# A nanobody against a UPF0033 domain: side chains at the interface

The starting design is a 117-residue nanobody that sits on a mostly helical face of a UPF0033 domain-containing protein from Comamonadaceae.

Target sequence: MSGPNHNQRETPANQATPELDARGLGSPLPVLRAHRAMRELLPGEQLRVLTSHPQTVTEFQLLAKHVPGCELLSQEEREGSFVHLLLRRR

Starting nanobody: QVQLVESGGGLVQPGGSLRLSCAASRSIELYALTGWYRQAPGKERESVASHYTWGPTMYADSVKGRFTISRDNAKNTVYLQMNSLKPEDTAVYYCTTVTYRQMEMSWGQGTQVTVSS

The two are predicted to dock like this:
Amino acid sequence: MSGPNHNQRETPANQATPELDARGLGSPLPVLRAHRAMRELLPGEQLRVLTSHPQTVTEFQLLAKHVPGCELLSQEEREGSFVHLLLRRR
Amino acid sequence: QVQLVESGGGLVQPGGSLRLSCAASRSIELYALTGWYRQAPGKERESVASHYTWGPTMYADSVKGRFTISRDNAKNTVYLQMNSLKPEDTAVYYCTTVTYRQMEMSWGQGTQVTVSS
Repeated sequence: MSGPNHNQRETPANQATPELDARGLGSPLPVLRAHRAMRELLPGEQLRVLTSHPQTVTEFQLLAKHVPGCELLSQEEREGSFVHLLLRRR
Repeated sequence: QVQLVESGGGLVQPGGSLRLSCAASRSIELYALTGWYRQAPGKERESVASHYTWGPTMYADSVKGRFTISRDNAKNTVYLQMNSLKPEDTAVYYCTTVTYRQMEMSWGQGTQVTVSS
């Protein structure tokens, strides 16, 4: 997914974590788009969200706190962006 | 498609209060977010208060404890109660909404708040 050559020795495409690129969008749009996308996942599926602003760290924590069945697995800073990994539990 | 009309701004002395209203042309229960932003001359527009439909209300640190967002769903109106006003609160205040379908900020025309002696 992040690297250019994932397809040769990686999991099948139907097992790949979907990604939402919200970089360049101002708050609150990234977390709202993530919430909409989460509603379309099946239970057990994950969503990776890319954002540009440090404000999204708190916003995604609040999303997971307040939305039943939404879990925040990790948050990382990569190359000037933020990467949030969400799990739909139910 | 949402039309937003702000009112309630004006000139007030430091320590005073104002209540802003934002009338929406559609039901506010349908929005992913309703909120208030402000813009002072020469500065960028900044968030003041936001209410997410999934629960939380967020305030800028500079207004916590002084400002309260609320709403009246029957009137399709969002409010901002501003207490203990300071000169640095002087700005044009904008109401905003986001719908899940469009995921874009809709804005009103703004209402001027001036806090001065």

Residues are numbered sequentially along each chain, not by an antibody scheme. All structures and binding outcomes here are computed, not measured.

The binder's CDR1 residues Ala32 and Leu33 rest on target Leu32. In CDR2, Tyr52 covers target Pro28, Val31 and Leu32, Trp54 lies between two helical stretches, and Pro56 and Met58 meet target His66 and Leu62, respectively. CDR3 runs along the target from Pro28 to Arg36, while framework Tyr37 hydrogen-bonds to the backbone of target Ser27.

Each mutant is made from, and compared with, the best design so far, called the reference.

## The helix bearing target Leu32

Would the M103D+E104G mutant bind better or worse than the reference? Far worse, by prediction. Binder Met103 lies across target Leu32, Arg33 and Arg36, whereas aspartate keeps only a salt bridge to Arg33. Position 104 just grazes target Leu29 in either form. The charge pair may be poor payment for the lost packing, though the two replacements cannot be separated.

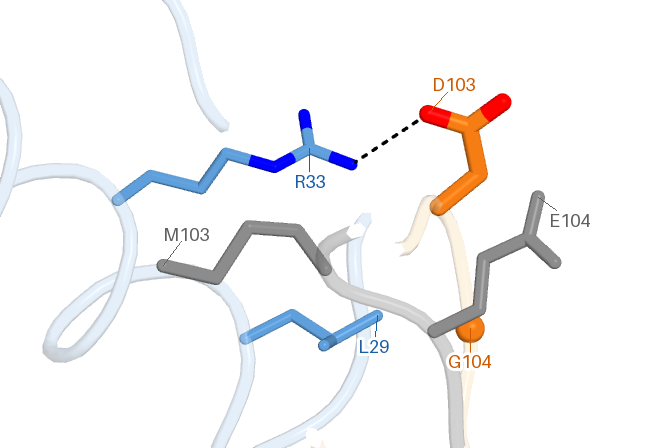
M103D+E104G near target Leu29 and Arg33, with the old binder laid onto the new pose, old side chains gray, new ones orange and target residues blue. Each close-up shows one of several predicted models, with close polar atoms joined by dashes; some don't hold up in repeat predictions, and the text doesn't count them.

Would swapping the reference for Y52D improve our hit? No, it is a large predicted setback. The binder's Tyr52 ring covers target Pro28, Val31 and Leu32, and with aspartate no reliable pose emerges. A short, charged side chain presumably suits this nonpolar patch badly.

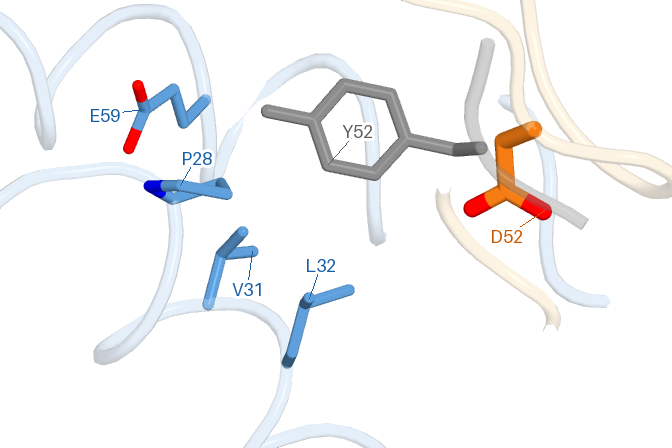
Y52D, laid onto the earlier design's pose, with target Pro28, Val31, Leu32 and Glu59.

How would you describe the impact of V98T on binding? Negative, most likely. Binder Val98 nestles against target Leu29 and Leu32, but threonine only brushes Leu32, and binder Leu33 also loses that residue. Threonine has nearly the shape of valine, so the likely cost is placing a hydroxyl where a methyl group met the leucines.

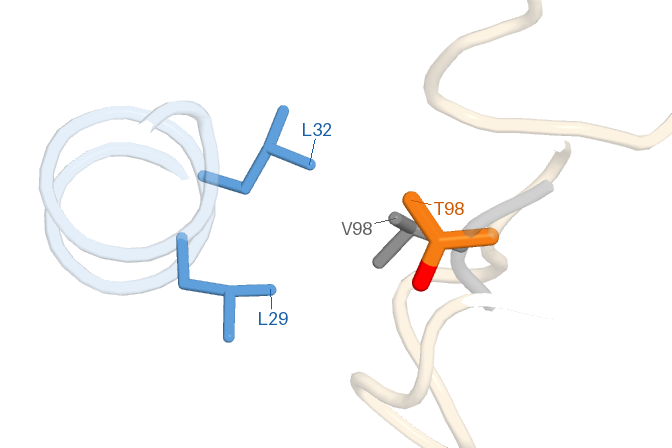
V98T beside target Leu29 and Leu32.

Is binding by L33G+V98N stronger or weaker? Much weaker, as modelled. Binder Leu33 covers target Pro28 and Leu32, which glycine can scarcely reach, and Asn98 keeps target Leu29 but lets go of Leu32. Both replacements remove nonpolar contact from the same patch, so either or both could be responsible.

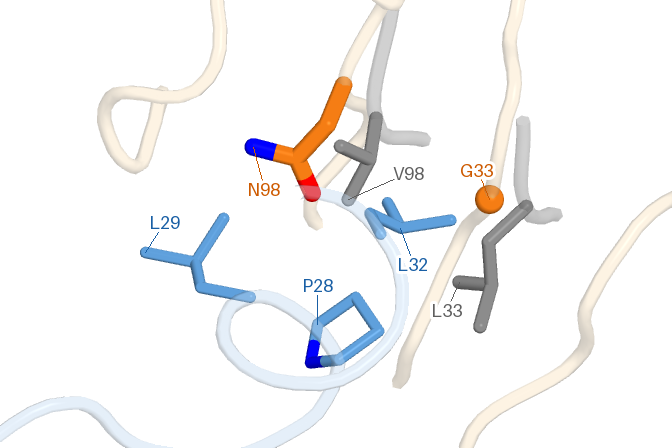
L33G+V98N with target Pro28, Leu29 and Leu32.

Would W54Q bind better or worse than the reference? It is predicted to be far worse. Binder Trp54 bridges target Val31, Leu32 and His35 on one side and Leu62, Leu63, His66 and Val67 on the other. The glutamine mutant has no dependable pose, probably because a slim polar chain cannot fill this largely hydrophobic groove as an indole does.

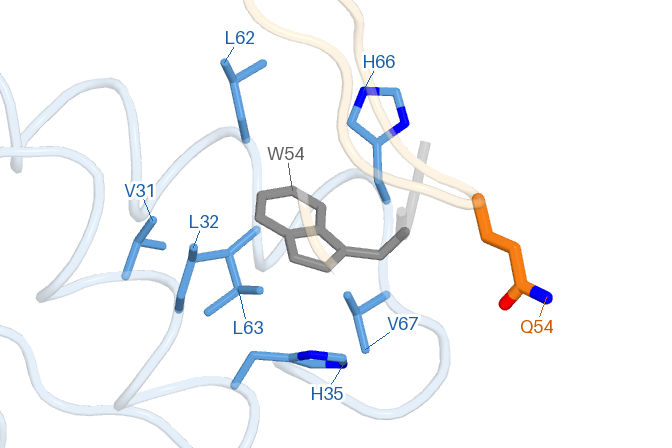
W54Q, laid onto the earlier design's pose, among target Val31, Leu32, His35, Leu62, Leu63, His66 and Val67.

Would moving to L33Y improve our hit? Yes, a predicted improvement, and this mutant becomes the reference. Binder Tyr33 meets the same target residues as leucine, Pro28 and Leu32, and binder Tyr100 now also reaches target Arg39. Aromatic rings often stack well on proline, so the broader face may cover the patch more fully.

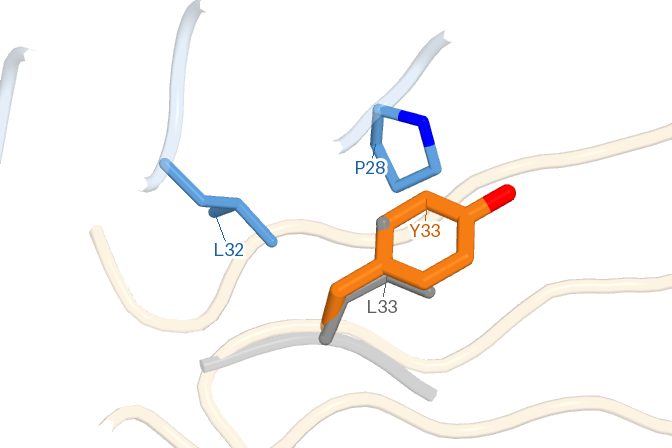
L33Y against target Pro28 and Leu32.

## CDR2 and the neighbouring loops

What is the impact of T53I+M58L on binding? Positive, most likely, and both replacements are carried forward. Binder position 53 makes no lasting target contact before or after, and Leu58 leans on target Leu62 just as methionine does. Binder Ala32 loosens from target Leu32, and Trp54 from target Leu62. These contacts do not explain the gain, and neither replacement can be credited alone.

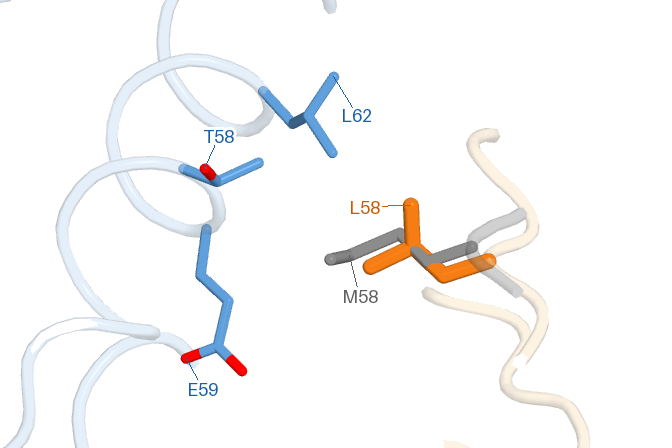
M58L near target Thr58, Glu59 and Leu62.

Stronger or weaker: how does Y33K+Y52L bind? Far weaker, in the prediction. Binder Lys33 still touches target Pro28 and Leu32, as does Leu52, but position 52 loses target Val31, and binder Leu58 slips from target Leu62 to Glu59. Two rings vanish and a charge arrives beside a nonpolar patch, any of which may contribute.

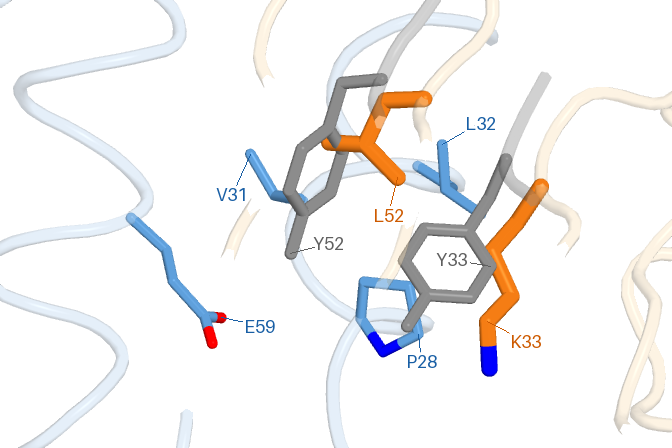
Y33K+Y52L with target Pro28, Val31, Leu32 and Glu59.

Would M105Q bind better or worse than the reference? Worse, as computed. Binder Met105 rests on target Pro28, while glutamine merely skims Ser27, Pro28 and Leu29. The two side chains are similar in length, which suggests that methionine's nonpolar character is what this spot rewards.

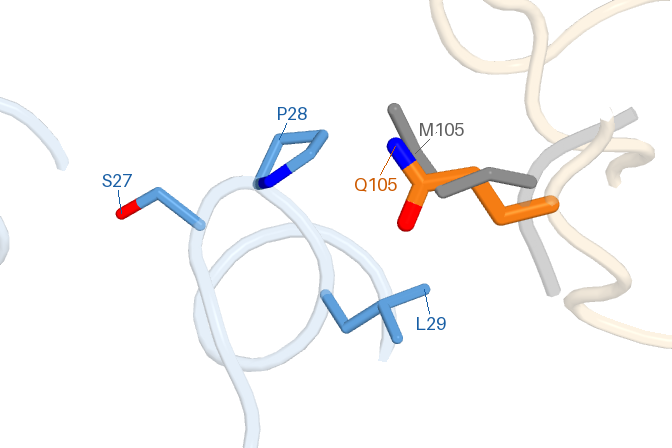
M105Q beside target Ser27, Pro28 and Leu29.

Would adopting A32V+Y52F improve our hit? No, it is predicted to be a lateral change, and the reference stays. Binder Val32 presses on target Leu32, which alanine only grazes, and Phe52 keeps the tyrosine's contacts with target Pro28, Val31 and Leu32. The hydroxyl seems dispensable in this design, unless the two replacements offset each other.

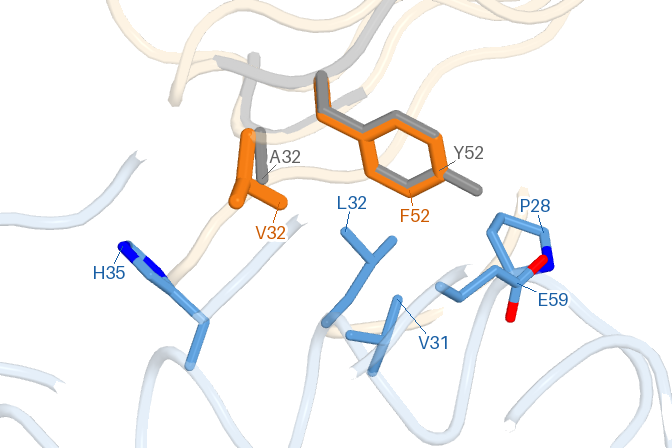
A32V+Y52F with target Pro28, Val31, Leu32, His35 and Glu59.

## Around target Leu62 and His66

How would you describe the impact of P56S on binding? Most likely positive, making this mutant the new reference. Binder Pro56 simply rests against target His66. Serine hydrogen-bonds to His66 and to the backbone of target Leu62, and also packs against Leu62. Meanwhile, binder Tyr52 trades target Pro28 and Leu32 for packing and a hydrogen bond with Glu59. Proline cannot donate hydrogen bonds, so the new polar links plausibly account for the gain.

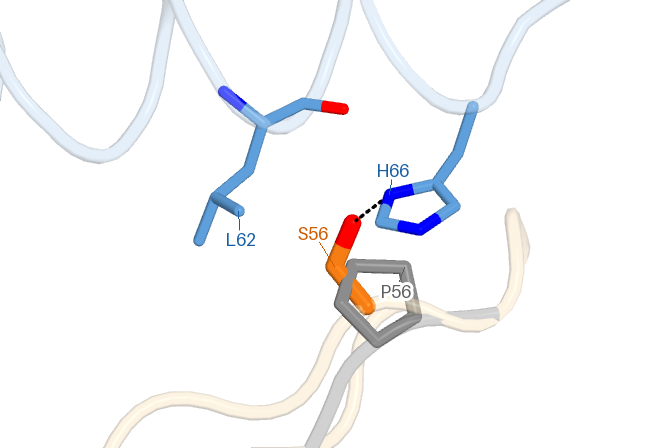
P56S beside target Leu62 and His66.

Is the binding of S56R stronger or weaker? Weaker, by prediction. Binder Arg56 leans on target His66 but makes neither of serine's hydrogen bonds, and binder Tyr52 loses its bond to target Glu59. Arginine has donors of its own, but they probably sit too far out on the side chain to serve here.

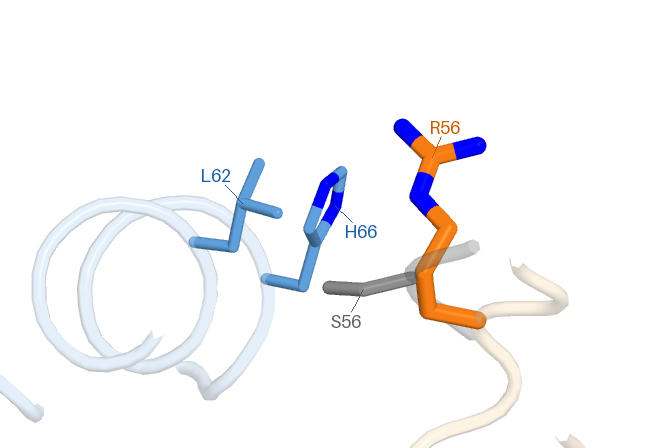
S56R beside target Leu62 and His66.

Would W54G bind better or worse than the reference? Far worse, in the model. The binder gives up the tryptophan's hold on target Val31, Leu32, His35, Leu63 and Val67 for a faint touch on His66, and its Ser56 loses both hydrogen bonds. Together with W54Q, this suggests that the indole fills the groove and helps position the surrounding loop.

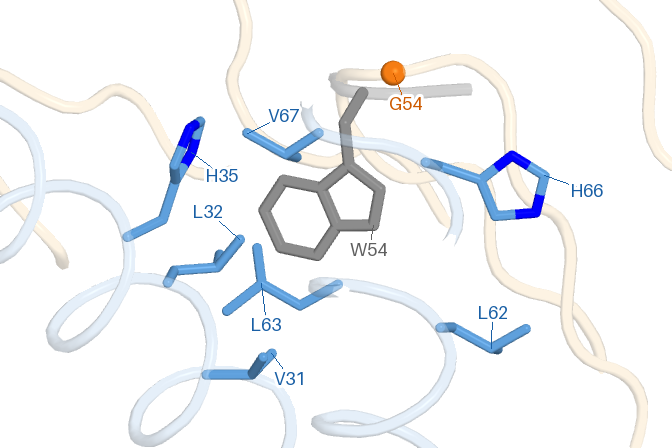
W54G among target Val31, Leu32, His35, Leu62, Leu63, His66 and Val67.

## The binder's aromatic positions

Would switching to Y52R improve our hit? No, a large setback is predicted. Binder Tyr52 packs against target Val31 and Glu59 and hydrogen-bonds to the latter. Arginine forms a salt bridge with Glu59 but abandons Val31, and binder Ser56 parts from target Leu62. Charge pairing apparently cannot stand in for the ring's fit.

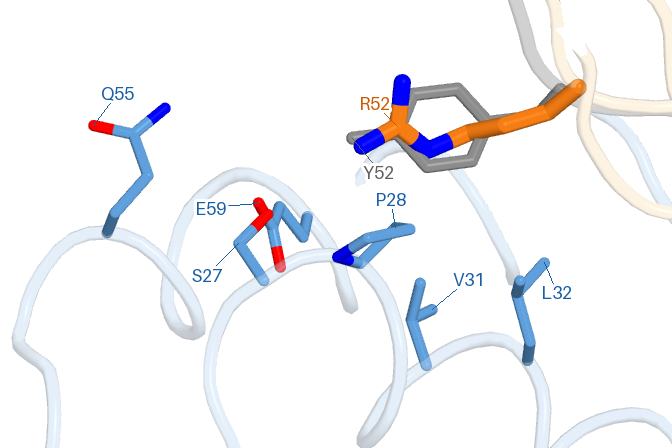
Y52R near target Pro28, Val31, Gln55 and Glu59.

What is the impact of Y33N+L58F on binding? Negative, most likely. Binder Asn33 retains target Pro28 but loses Leu32, and Phe58 keeps target Gln55 while exchanging Leu62 for Thr58. Binder Ser47 gains a hydrogen bond to target Gln55, but Ser56 loses both of its own. Less cover on the nonpolar patch, a displaced CDR2, or both could explain the result.

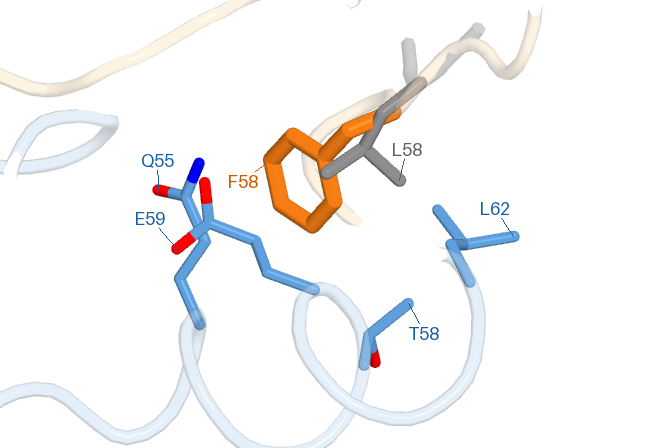
L58F near target Gln55, Thr58, Glu59 and Leu62.

Which word fits the binding of Y33V, stronger or weaker? Weaker, as predicted. Binder Val33 still meets target Pro28 and Leu32, yet Ser56 loses its hydrogen bonds and Leu58 leaves target Leu62. Tyrosine now outperforms both leucine and valine here, suggesting that a broad ring seats the binder better than an aliphatic side chain does.

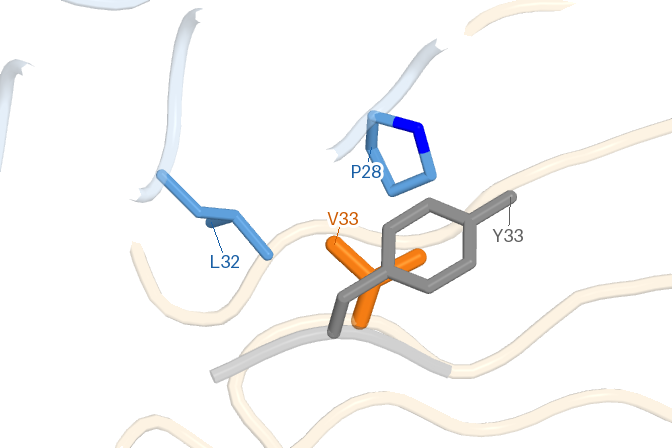
Y33V against target Pro28 and Leu32.

Would Y52W bind better or worse than the reference? The prediction is far worse. Binder Trp52 adds target Pro28 and Leu32 to the tyrosine's Val31 and Glu59, but forfeits the hydrogen bond to Glu59. Binder Ser56 also loses its bond to the backbone of target Leu62, and Leu58 leaves target Gln55. The larger ring may push its neighbours out of place, so touching more of the target need not help.

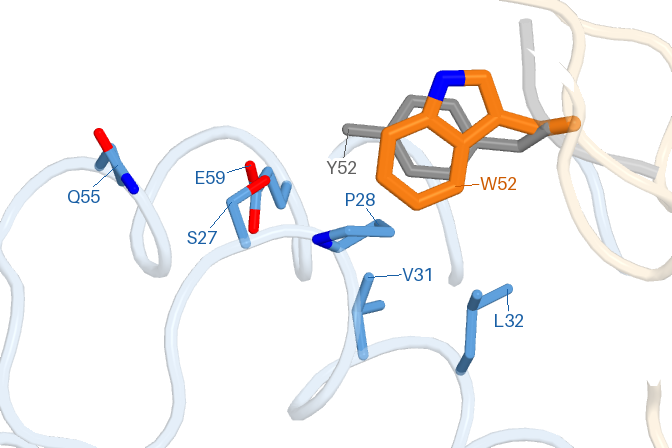
Y52W near target Pro28, Val31, Leu32, Gln55 and Glu59.

Would trading the reference for Y100A improve our hit? No, the predicted change is lateral, and the reference stays. Binder Tyr100 lies against target Leu32, His35, Arg36 and Arg39, hydrogen-bonding to His35 and, through its backbone, to Arg36. Alanine only grazes Arg36. The contacts do not explain why losing so much costs so little.

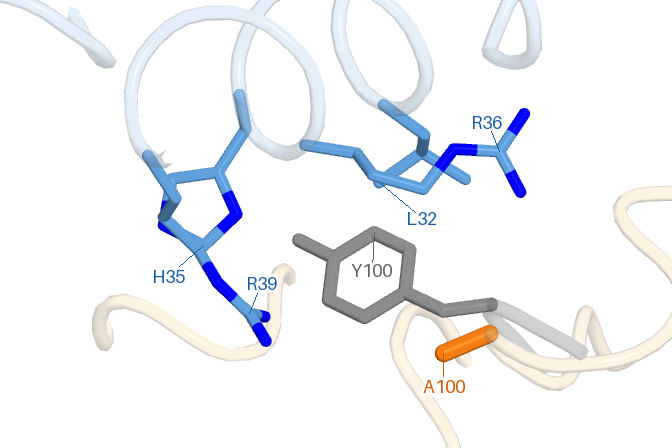
Y100A with target Leu32, His35, Arg36 and Arg39.

## What this target wants

The best design overall carries L33Y+T53I+P56S+M58L. It has a confidently modelled interface and is predicted to bind far better than the starting nanobody.

Final nanobody: QVQLVESGGGLVQPGGSLRLSCAASRSIELYAYTGWYRQAPGKERESVASHYIWGSTLYADSVKGRFTISRDNAKNTVYLQMNSLKPEDTAVYYCTTVTYRQMEMSWGQGTQVTVSS

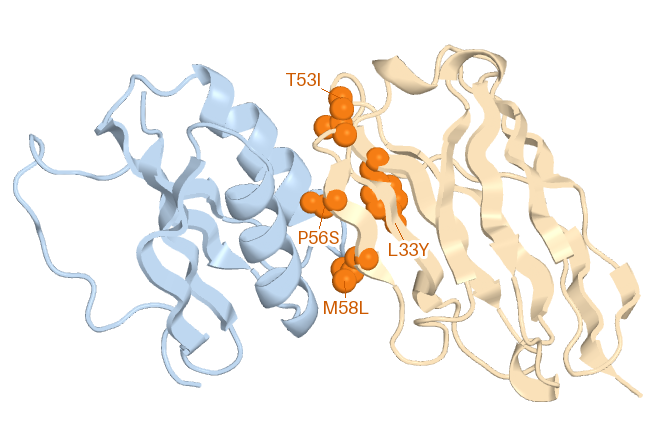
The whole final complex, with the target pale blue, the binder pale orange and side chains that differ from the start as orange spheres.

The predictions favor close nonpolar cover of target Pro28, Leu29, Val31 and Leu32, and of the groove toward Leu63 and Val67. On the binder, that means tryptophan at 54, tyrosine at 33 and a single six-membered ring at 52, where tyrosine can also bond to target Glu59 and phenylalanine appears tolerable alongside Val32. In CDR3 they favor hydrophobic Val98 and Met105, and probably Met103.

Beside target Leu62 and His66, they favor a small hydrogen-bonding residue, serine, at binder position 56. Binder Ile53 and Leu58 are supported only as a pair, and the Tyr100 side chain appears dispensable despite its many contacts.

The predictions argue against shrinking the binder's rings at 33 and 54, enlarging the one at 52, lengthening Ser56 to arginine, placing polar groups on the nonpolar patch, or giving up packing for a salt bridge.